Designing a minibinder for Colwellia Cas2

The target is the CRISPR-associated endoribonuclease Cas2 from an unclassified Colwellia.

Target sequence: MPQSYLICYDIRNPKRLQKVHKVIIHYGVLLQFSVYYGLMEQHTLKEMVDKLITIINDKEDDIRIYPIHGSTLENWPKEGFSGNDKFLLLN

Starting binder sequence: SRIRRLASFIYFPFRKFFREKKIMREKNEEAYRRFERGEISAKEFIELKRKFLEEARKLNAENGGKKKQEILINILQELLDDLEELAENQ

This is the structural model for those sequences.
């Protein structure tokens, strides 16, 4: 069963920031700068994390993923999450 | 600890939200610094964050009530409720 996540990051290098952004847009939707919401099963979350690990510098970059209940979003997922900002703009 | 992890996680979205509001950015940074140093309790930290959340709602309403911002604000409210519950069960 999929779980809602809030994803926040602070990437210290502009090239790595671009790469992180290109990965995360396939897994979530932008709420604000460097803050994403994602609805993912555990294997999908692992897939995303494995990709991000190859990009970030673990000594200076910070990525935080926190499971959330998602009750606030019950009507929102009707349009799905594909990493496409069009879905969020329709709400 | 779980309380410290959640508190540090909540700080980041608030920092991003108030990025262009110098006074609130400074208040948000100070609240987190004091909590991390043990100068204020988890309850005090939560109360400050609830006030910051009220300011976030006012700011968003003044800016046309952006849906993505409403969603983020409501998520932060839920996380603060979770943090308060953790602090009460210590």
């Amino acid at each position: 069963m999929p779980q809602s996540y809030l994803i926040c990051y602070d990437i210290r290098n502009p090239k790595r920031l671009q790469k992180v952004h290109k990965v995360i847009i396939h897994y979530g939707v932008l709420l604000q700068f460097s803050v994403y919401y994602g609805l993912m099963e555990q294997h999908t979350l692992k897939e995303m994390v494995d990709k991000l690990i190859t990009i970030i510098n673990d000594k200076e970059d910070d990525i935080r993923i926190y499971p959330i209940h998602g009750s606030t979003l019950e009507n929102w997922p009707k349009e799905g999450f594909s990493g496409n900002d069009k879905f969020l703009l329709l709400n | 600890s779980r309380i410290r992890r959640l508190a540090s996680f909540i700080y980041f979205p608030f920092r991003k939200f108030f990025r262009e509001k110098k006074i609130m950015r400074e208040k948000n940074e100070e609240a987190y610094r004091r909590f991390e140093r043990g100068e204020i309790s988890a309850k005090e930290f939560i109360e400050l964050k609830r006030k910051f959340l009220e300011e976030a709602r006012k700011l968003n309403a003044e800016n046309g009530g952006k849906k993505k911002q409403e969603i983020l604000i409501n998520i932060l409210q839920e996380l603060l409720d979770d943090l308060e519950e953790l602090a009460e069960n210590q």

All structures and effects on binding described here are computed predictions that have not been tested by experiment.

1. Does the design with L to A at position 72 hold the target more tightly than the starting binder, our first reference? Seemingly not; its predicted grip loosens. From the binder's fourth helix, L72 packs against the target's L6, L31, Q32 and V35, whereas the alanine design has no reliable pose. A methyl group is probably too small to fill this largely hydrophobic patch.

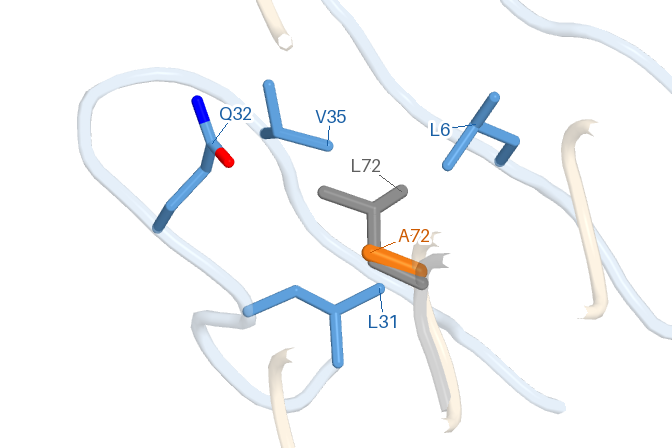
L to A at binder position 72 beside target L6, L31, Q32 and V35, with the old side chain gray, the new one orange and target residues blue. Throughout, dashed lines are the polar contacts of just the one model drawn; the text follows the consensus of the predictions, so the two can differ.

2. Does E to K at position 78 make the binder bind better? No, predicted binding stays about the same. In the fourth helix, glutamate hydrogen-bonds to target S71 and T72, while lysine rests against target I68 in a shifted pose. Binder I71 leaves target W76, but binder F9 reaches W76 and F81, so gains may offset losses. The reference keeps E78.

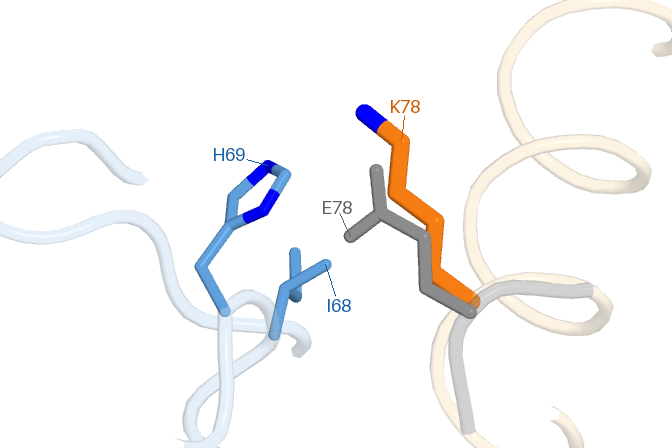
E to K at binder position 78 near target I68 and H69, with the old binder overlaid on the new pose.

3. How does K to P at position 68 alter recognition of the target? Predicted recognition is essentially unchanged. Both residues pack against target L31 from the fourth helix, which suggests that a nonpolar surface matters more here than a charge. The reference keeps K68.

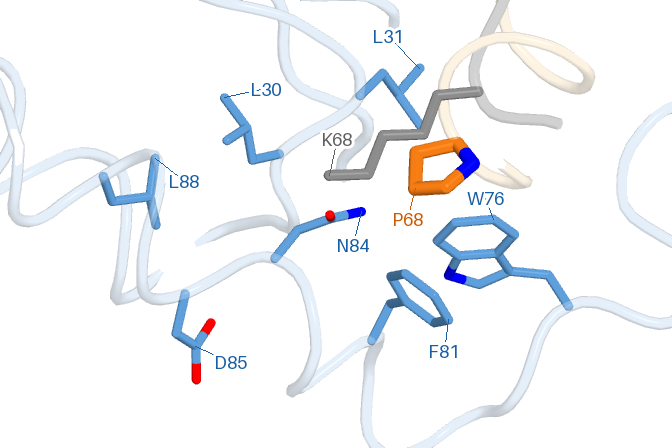
K to P at binder position 68, with target L30, L31, W76, F81, N84, D85 and L88.

4. Does N to E at position 74 render the binder less effective? No, it is predicted to bind about equally well. Asparagine, in the fourth helix, lies against target T72, and glutamate only grazes it. That contact seems to contribute little, and the mutation is not kept.

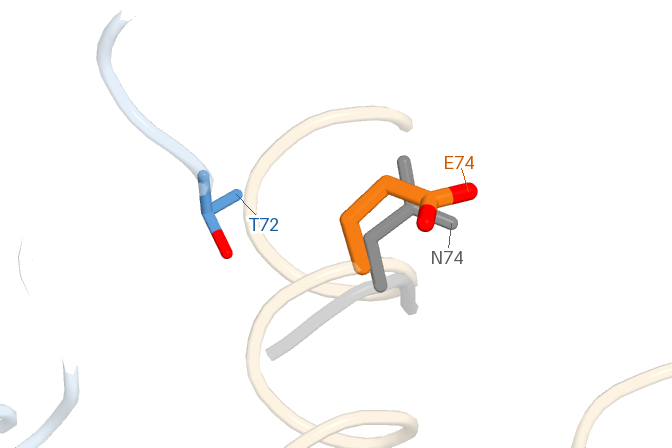
N to E at binder position 74, next to target T72.

5. Does the design with P to R at position 13 hold on more tightly? Seemingly not; its predicted grip loosens greatly. In the binder's first helix, proline packs on target C8 and its backbone hydrogen-bonds to target Q32. With arginine, no dependable pose emerges. A long, charged side chain probably cannot fit so close to the target's strands.

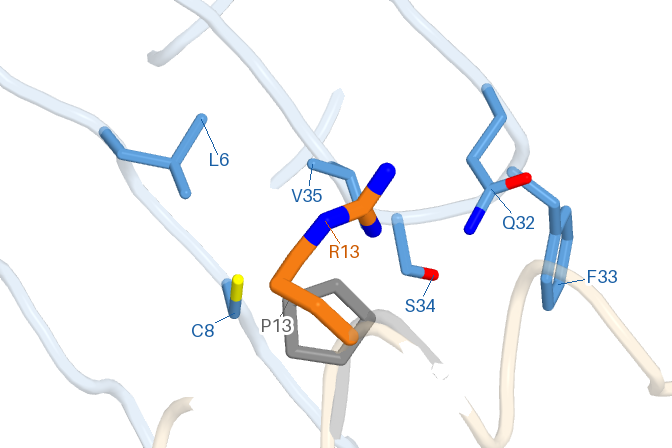
P to R at binder position 13, overlaid on the earlier pose, with target L6, C8, Q32, F33, S34 and V35.

6. Does K to T at position 16 improve binding? No, predicted binding stays about level. Lysine, in the first helix, packs on target V35. Threonine retains that contact, adds packing on target Q32 and F33, and makes a backbone hydrogen bond to Q32, though binder F12 loses target C8. The exchange appears even, and K16 stays.

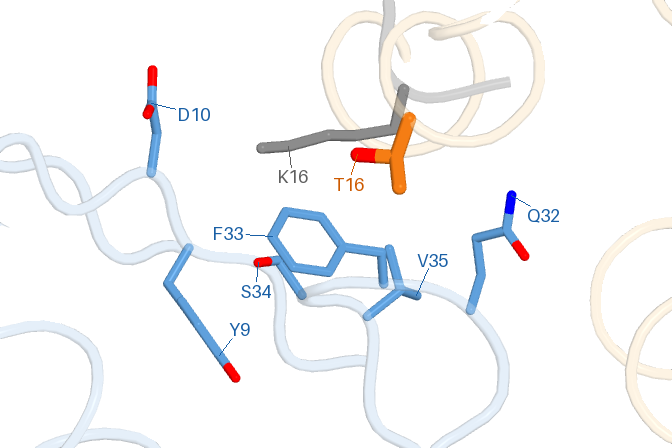
K to T at binder position 16, with target Y9, D10, Q32, F33, S34 and V35.

7. How does S to E at position 8 affect recognition? In the prediction, it hardly changes. The first-helix serine's hydrogen bond to target R64 becomes a salt bridge. The charges are complementary, but the cost of taking them out of water may cancel the benefit. The reference keeps S8.

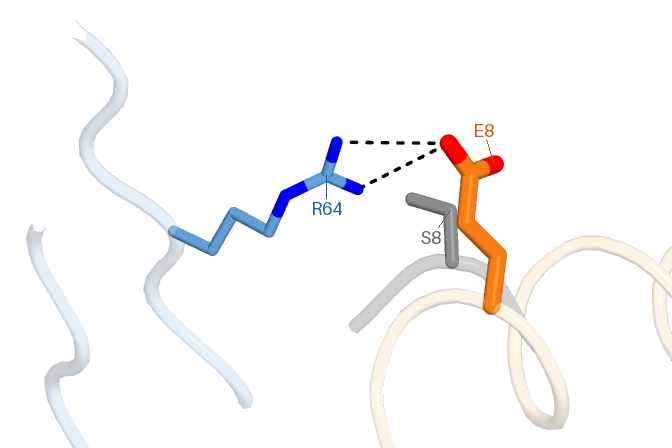
S to E at binder position 8, beside target R64.

8. Does R to V at position 19 make the binder less effective? No, it is predicted to be far more effective. Arginine, in a binder loop, only brushes target F33, and valine makes no lasting target contact. Elsewhere, binder Q69 gains a hydrogen bond to target Q32, while binder E78 loses one to target S71. The contacts do not readily explain so large a gain, which may be indirect. This design becomes the reference.

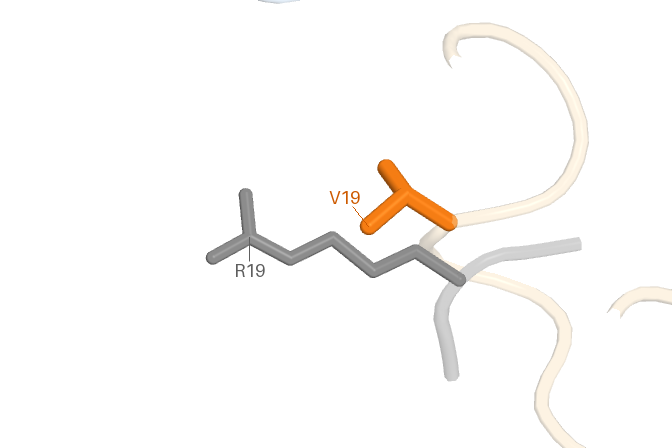
R to V at binder position 19, with the old binder overlaid on the new pose and no target residue close enough to draw.

9. Does the design with Q to R at position 69 grip the target more tightly? Seemingly not; its predicted hold is much weaker. Both side chains hydrogen-bond to target Q32 from the fourth helix, so the contacts leave the drop unexplained. Arginine's extra length or charge may suit the site poorly. Q69 stays.

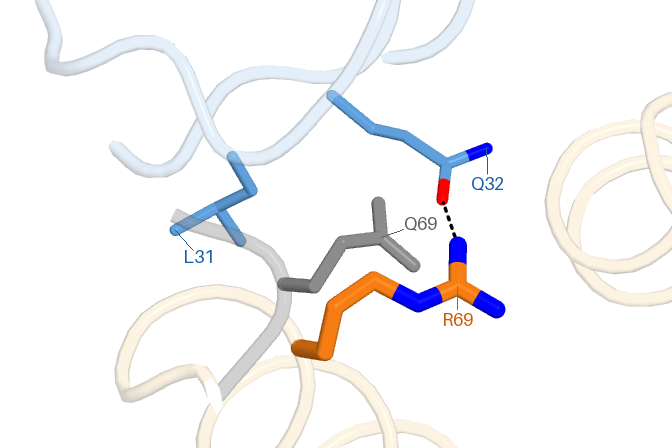
Q to R at binder position 69, with target L31 and Q32.

10. Does K to G at position 68 make the binder bind better? No, it is predicted to bind far worse. In the current reference, lysine packs on target L30 and L31 and hydrogen-bonds to the L30 backbone. Glycine scarcely reaches target L31 and L89, and the pose moves. Since proline was tolerated earlier, the likely problem is lost packing or a more flexible backbone. K68 remains.

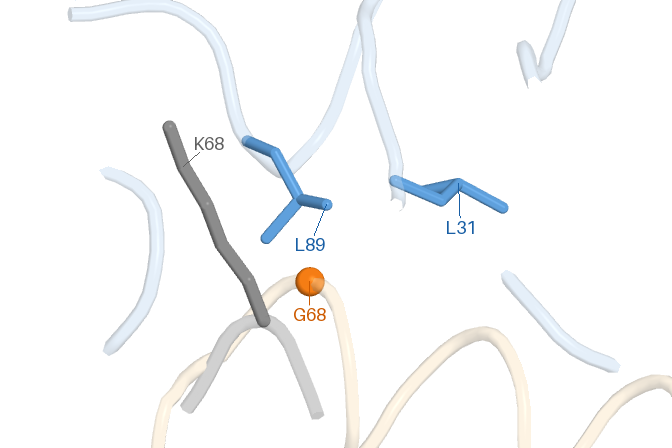
K to G at binder position 68 near target L31 and L89, with the old binder overlaid on the new pose.

11. How does S to T at position 8 alter recognition? Predicted recognition is much the same. Serine now makes only faint contact with target R64, and the threonine design has a backbone hydrogen bond to it. Together with the glutamate result, this suggests a position that accepts various polar residues. The reference is unchanged.

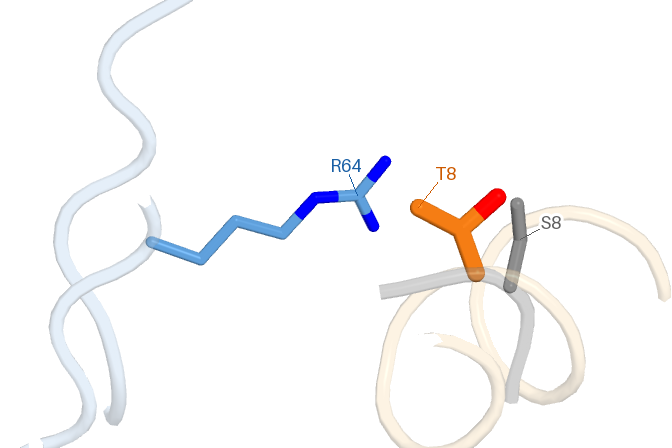
S to T at binder position 8 beside target R64, with the old binder overlaid on the new pose.

12. Does F to S at position 17 render the binder less effective? Yes, far less effective, according to the prediction. This first-helix phenylalanine only skims target Q32, yet the serine design has no reliable pose. So light a contact hardly accounts for the loss; the ring may instead support the binder's own fold. F17 is retained.

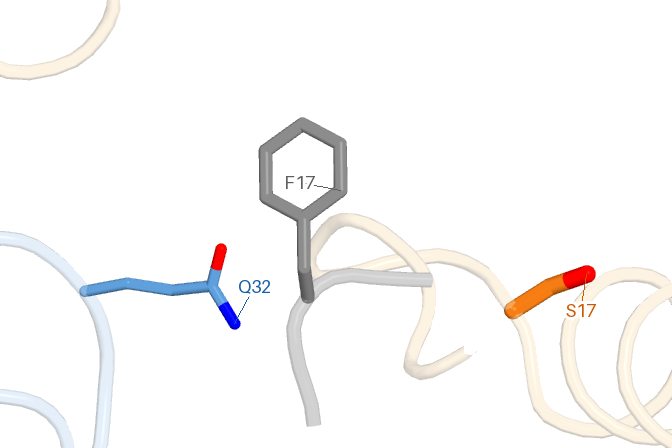
F to S at binder position 17, overlaid on the earlier pose, with target Q32.

13. Does the design with D to V at position 82 hold on more tightly? Seemingly not; its predicted grip loosens sharply. Aspartate has no steady target contact in the reference, so no lost interaction explains why the valine design lacks a trustworthy pose. A branched, nonpolar residue may disturb this part of the fourth helix. D82 stays.

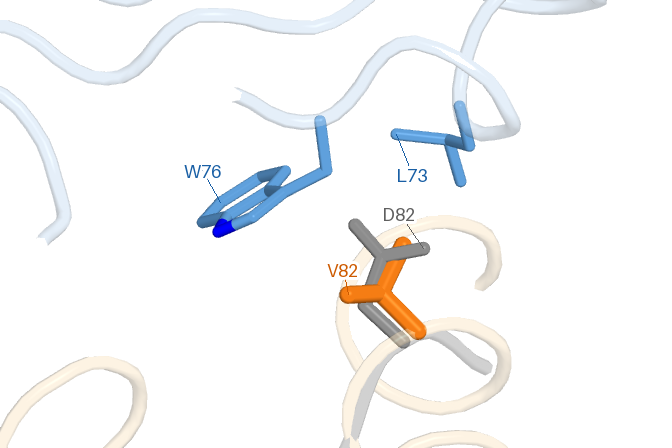
D to V at binder position 82, overlaid on the earlier pose, with target L73 and W76.

14. Does P to V at position 13 make the binder bind better? Yes, predicted binding goes up. Proline packs on target Y66 in the current reference, whereas valine sits against target L6 and C8 in a shifted pose. Binder L6 now reaches target Y66, binder F9 meets target L6, and binder K16 meets target C8, although F9 loses a backbone hydrogen bond to Y66. Unlike arginine, a compact hydrophobic residue seems to fit this nonpolar strand surface. This design, carrying V13 and V19, becomes the reference.

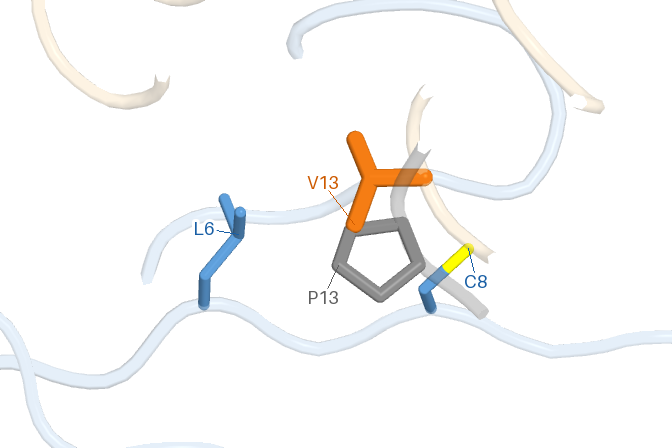
P to V at binder position 13 with target L6 and C8, the old binder overlaid on the new pose.

15. How does V to R at position 19 alter recognition? Predicted recognition is about unchanged. Valine has no stable target contact, while the restored arginine packs on target F33, and binder E78 loses a hydrogen bond to the target's T72 backbone. Valine's large earlier advantage is absent with V13 present, so its value appears to depend on context. The reference keeps V19.

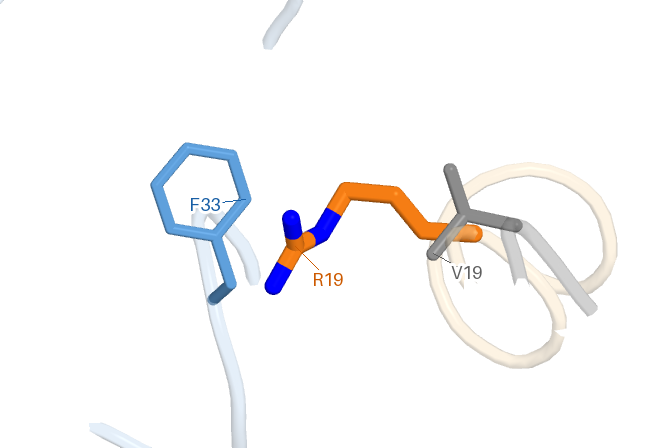
V to R at binder position 19, beside target F33.

16. Does K to S at position 16 make the binder less effective? Yes, it is predicted to bind less well. Lysine now packs on target C8, D10, S34 and V35, forms a salt bridge with D10 and hydrogen-bonds to the target's Y9 backbone. Serine keeps only the backbone hydrogen bond to target Q32. Threonine, tolerated in the starting binder, still packed on V35, so lost packing may matter along with lost charge. K16 stays.

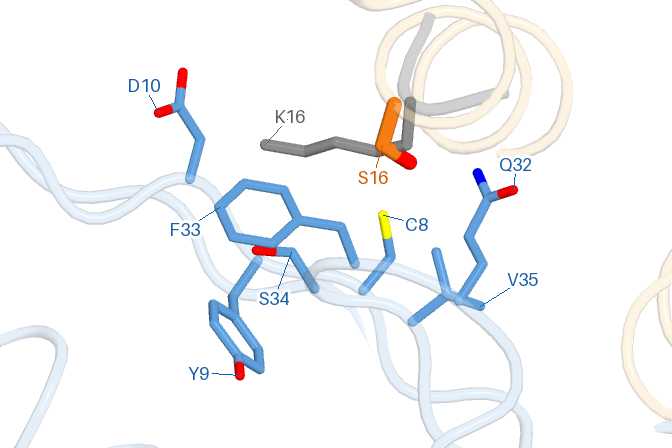
K to S at binder position 16, with target C8, Y9, D10, Q32, F33, S34 and V35.

17. Does the design with L to M at position 72 hold the target more tightly? Seemingly not; its predicted grip weakens. Of leucine's partners, target L6, L31, Q32 and V35, methionine keeps only L31. The pose shifts, bringing new contacts with target D85 and L90, but binder K68 leaves target L31 and binder Q69 loses its bond to target Q32. With alanine also worse, the patch seems to need leucine's branched shape as well as its size. L72 remains.

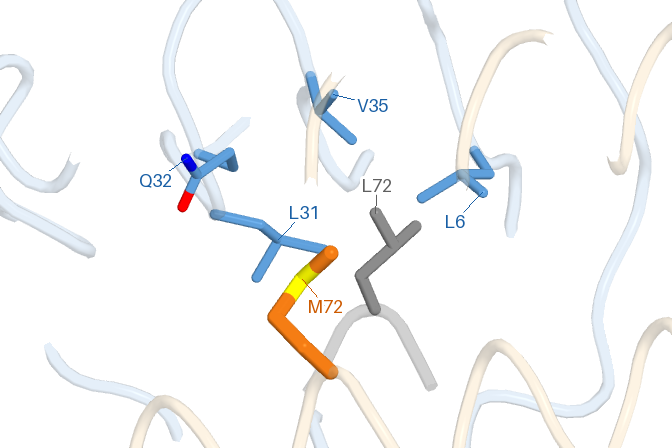
L to M at binder position 72, with target L6, L31, Q32 and V35.

18. Does F to M at position 14 make the binder bind better? Yes, predicted binding improves. Neither residue makes a steady target contact from the first helix, and binder E78 loses its hydrogen bond to the target's T72 backbone. The contacts do not explain the gain, though methionine may pack better within the binder. This design becomes the reference.

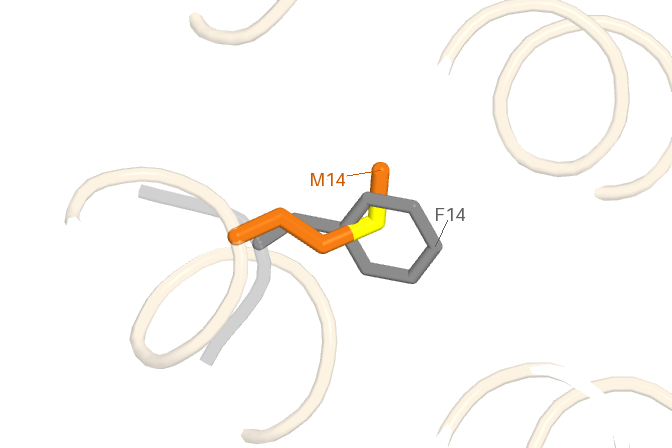
F to M at binder position 14, with no target residue close enough to draw.

The best design overall carries P to V at position 13, F to M at position 14 and R to V at position 19. Its modelled interface is confident, and it is predicted to bind far better than the starting binder.

Final binder sequence: SRIRRLASFIYFVMRKFFVEKKIMREKNEEAYRRFERGEISAKEFIELKRKFLEEARKLNAENGGKKKQEILINILQELLDDLEELAENQ

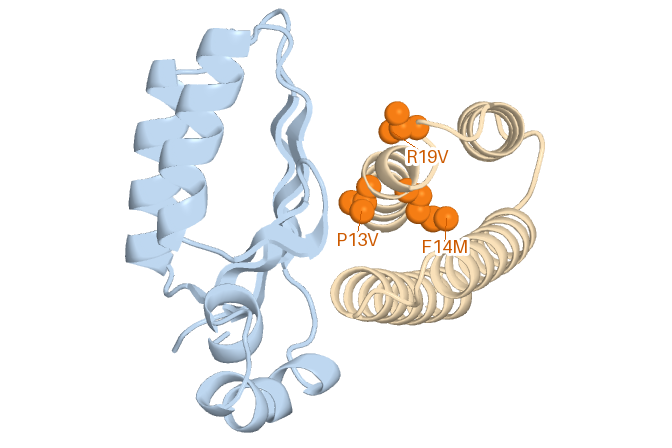
The whole final complex, with the target pale blue, the binder pale orange and the side chains that differ from the start as orange spheres.

What does this target want from a binder? The predictions favor hydrophobic side chains, from the first and fourth helices, laid across its strands. Binder position 72 suits leucine, against target L6, L31, Q32 and V35, and position 13 suits a compact residue such as valine, against target L6 and C8. Around them, binder L6, F9, F12, I75 and L79 cover a surface that includes target C8, R64, Y66 and I68, while binder I71 meets target W76. None of those surrounding positions was itself mutated.

The predictions also favor side chains able to pack at binder position 16, against target V35, and at position 68, against target L31; lysine serves at both. Binder R15 pairs with target D10, and binder D82 hydrogen-bonds to target H69 in the final model. Positions 8, 74 and 78 tolerate the polar replacements tried. Away from direct contact, methionine is favored at 14, and valine at 19 helps only in some contexts.

The predictions argue against alanine or methionine at 72, arginine at 13 or 69, glycine at 68, serine at 16 or 17, and valine at 82. As positions 17 and 82 show, a residue with little visible target contact is not necessarily free to change.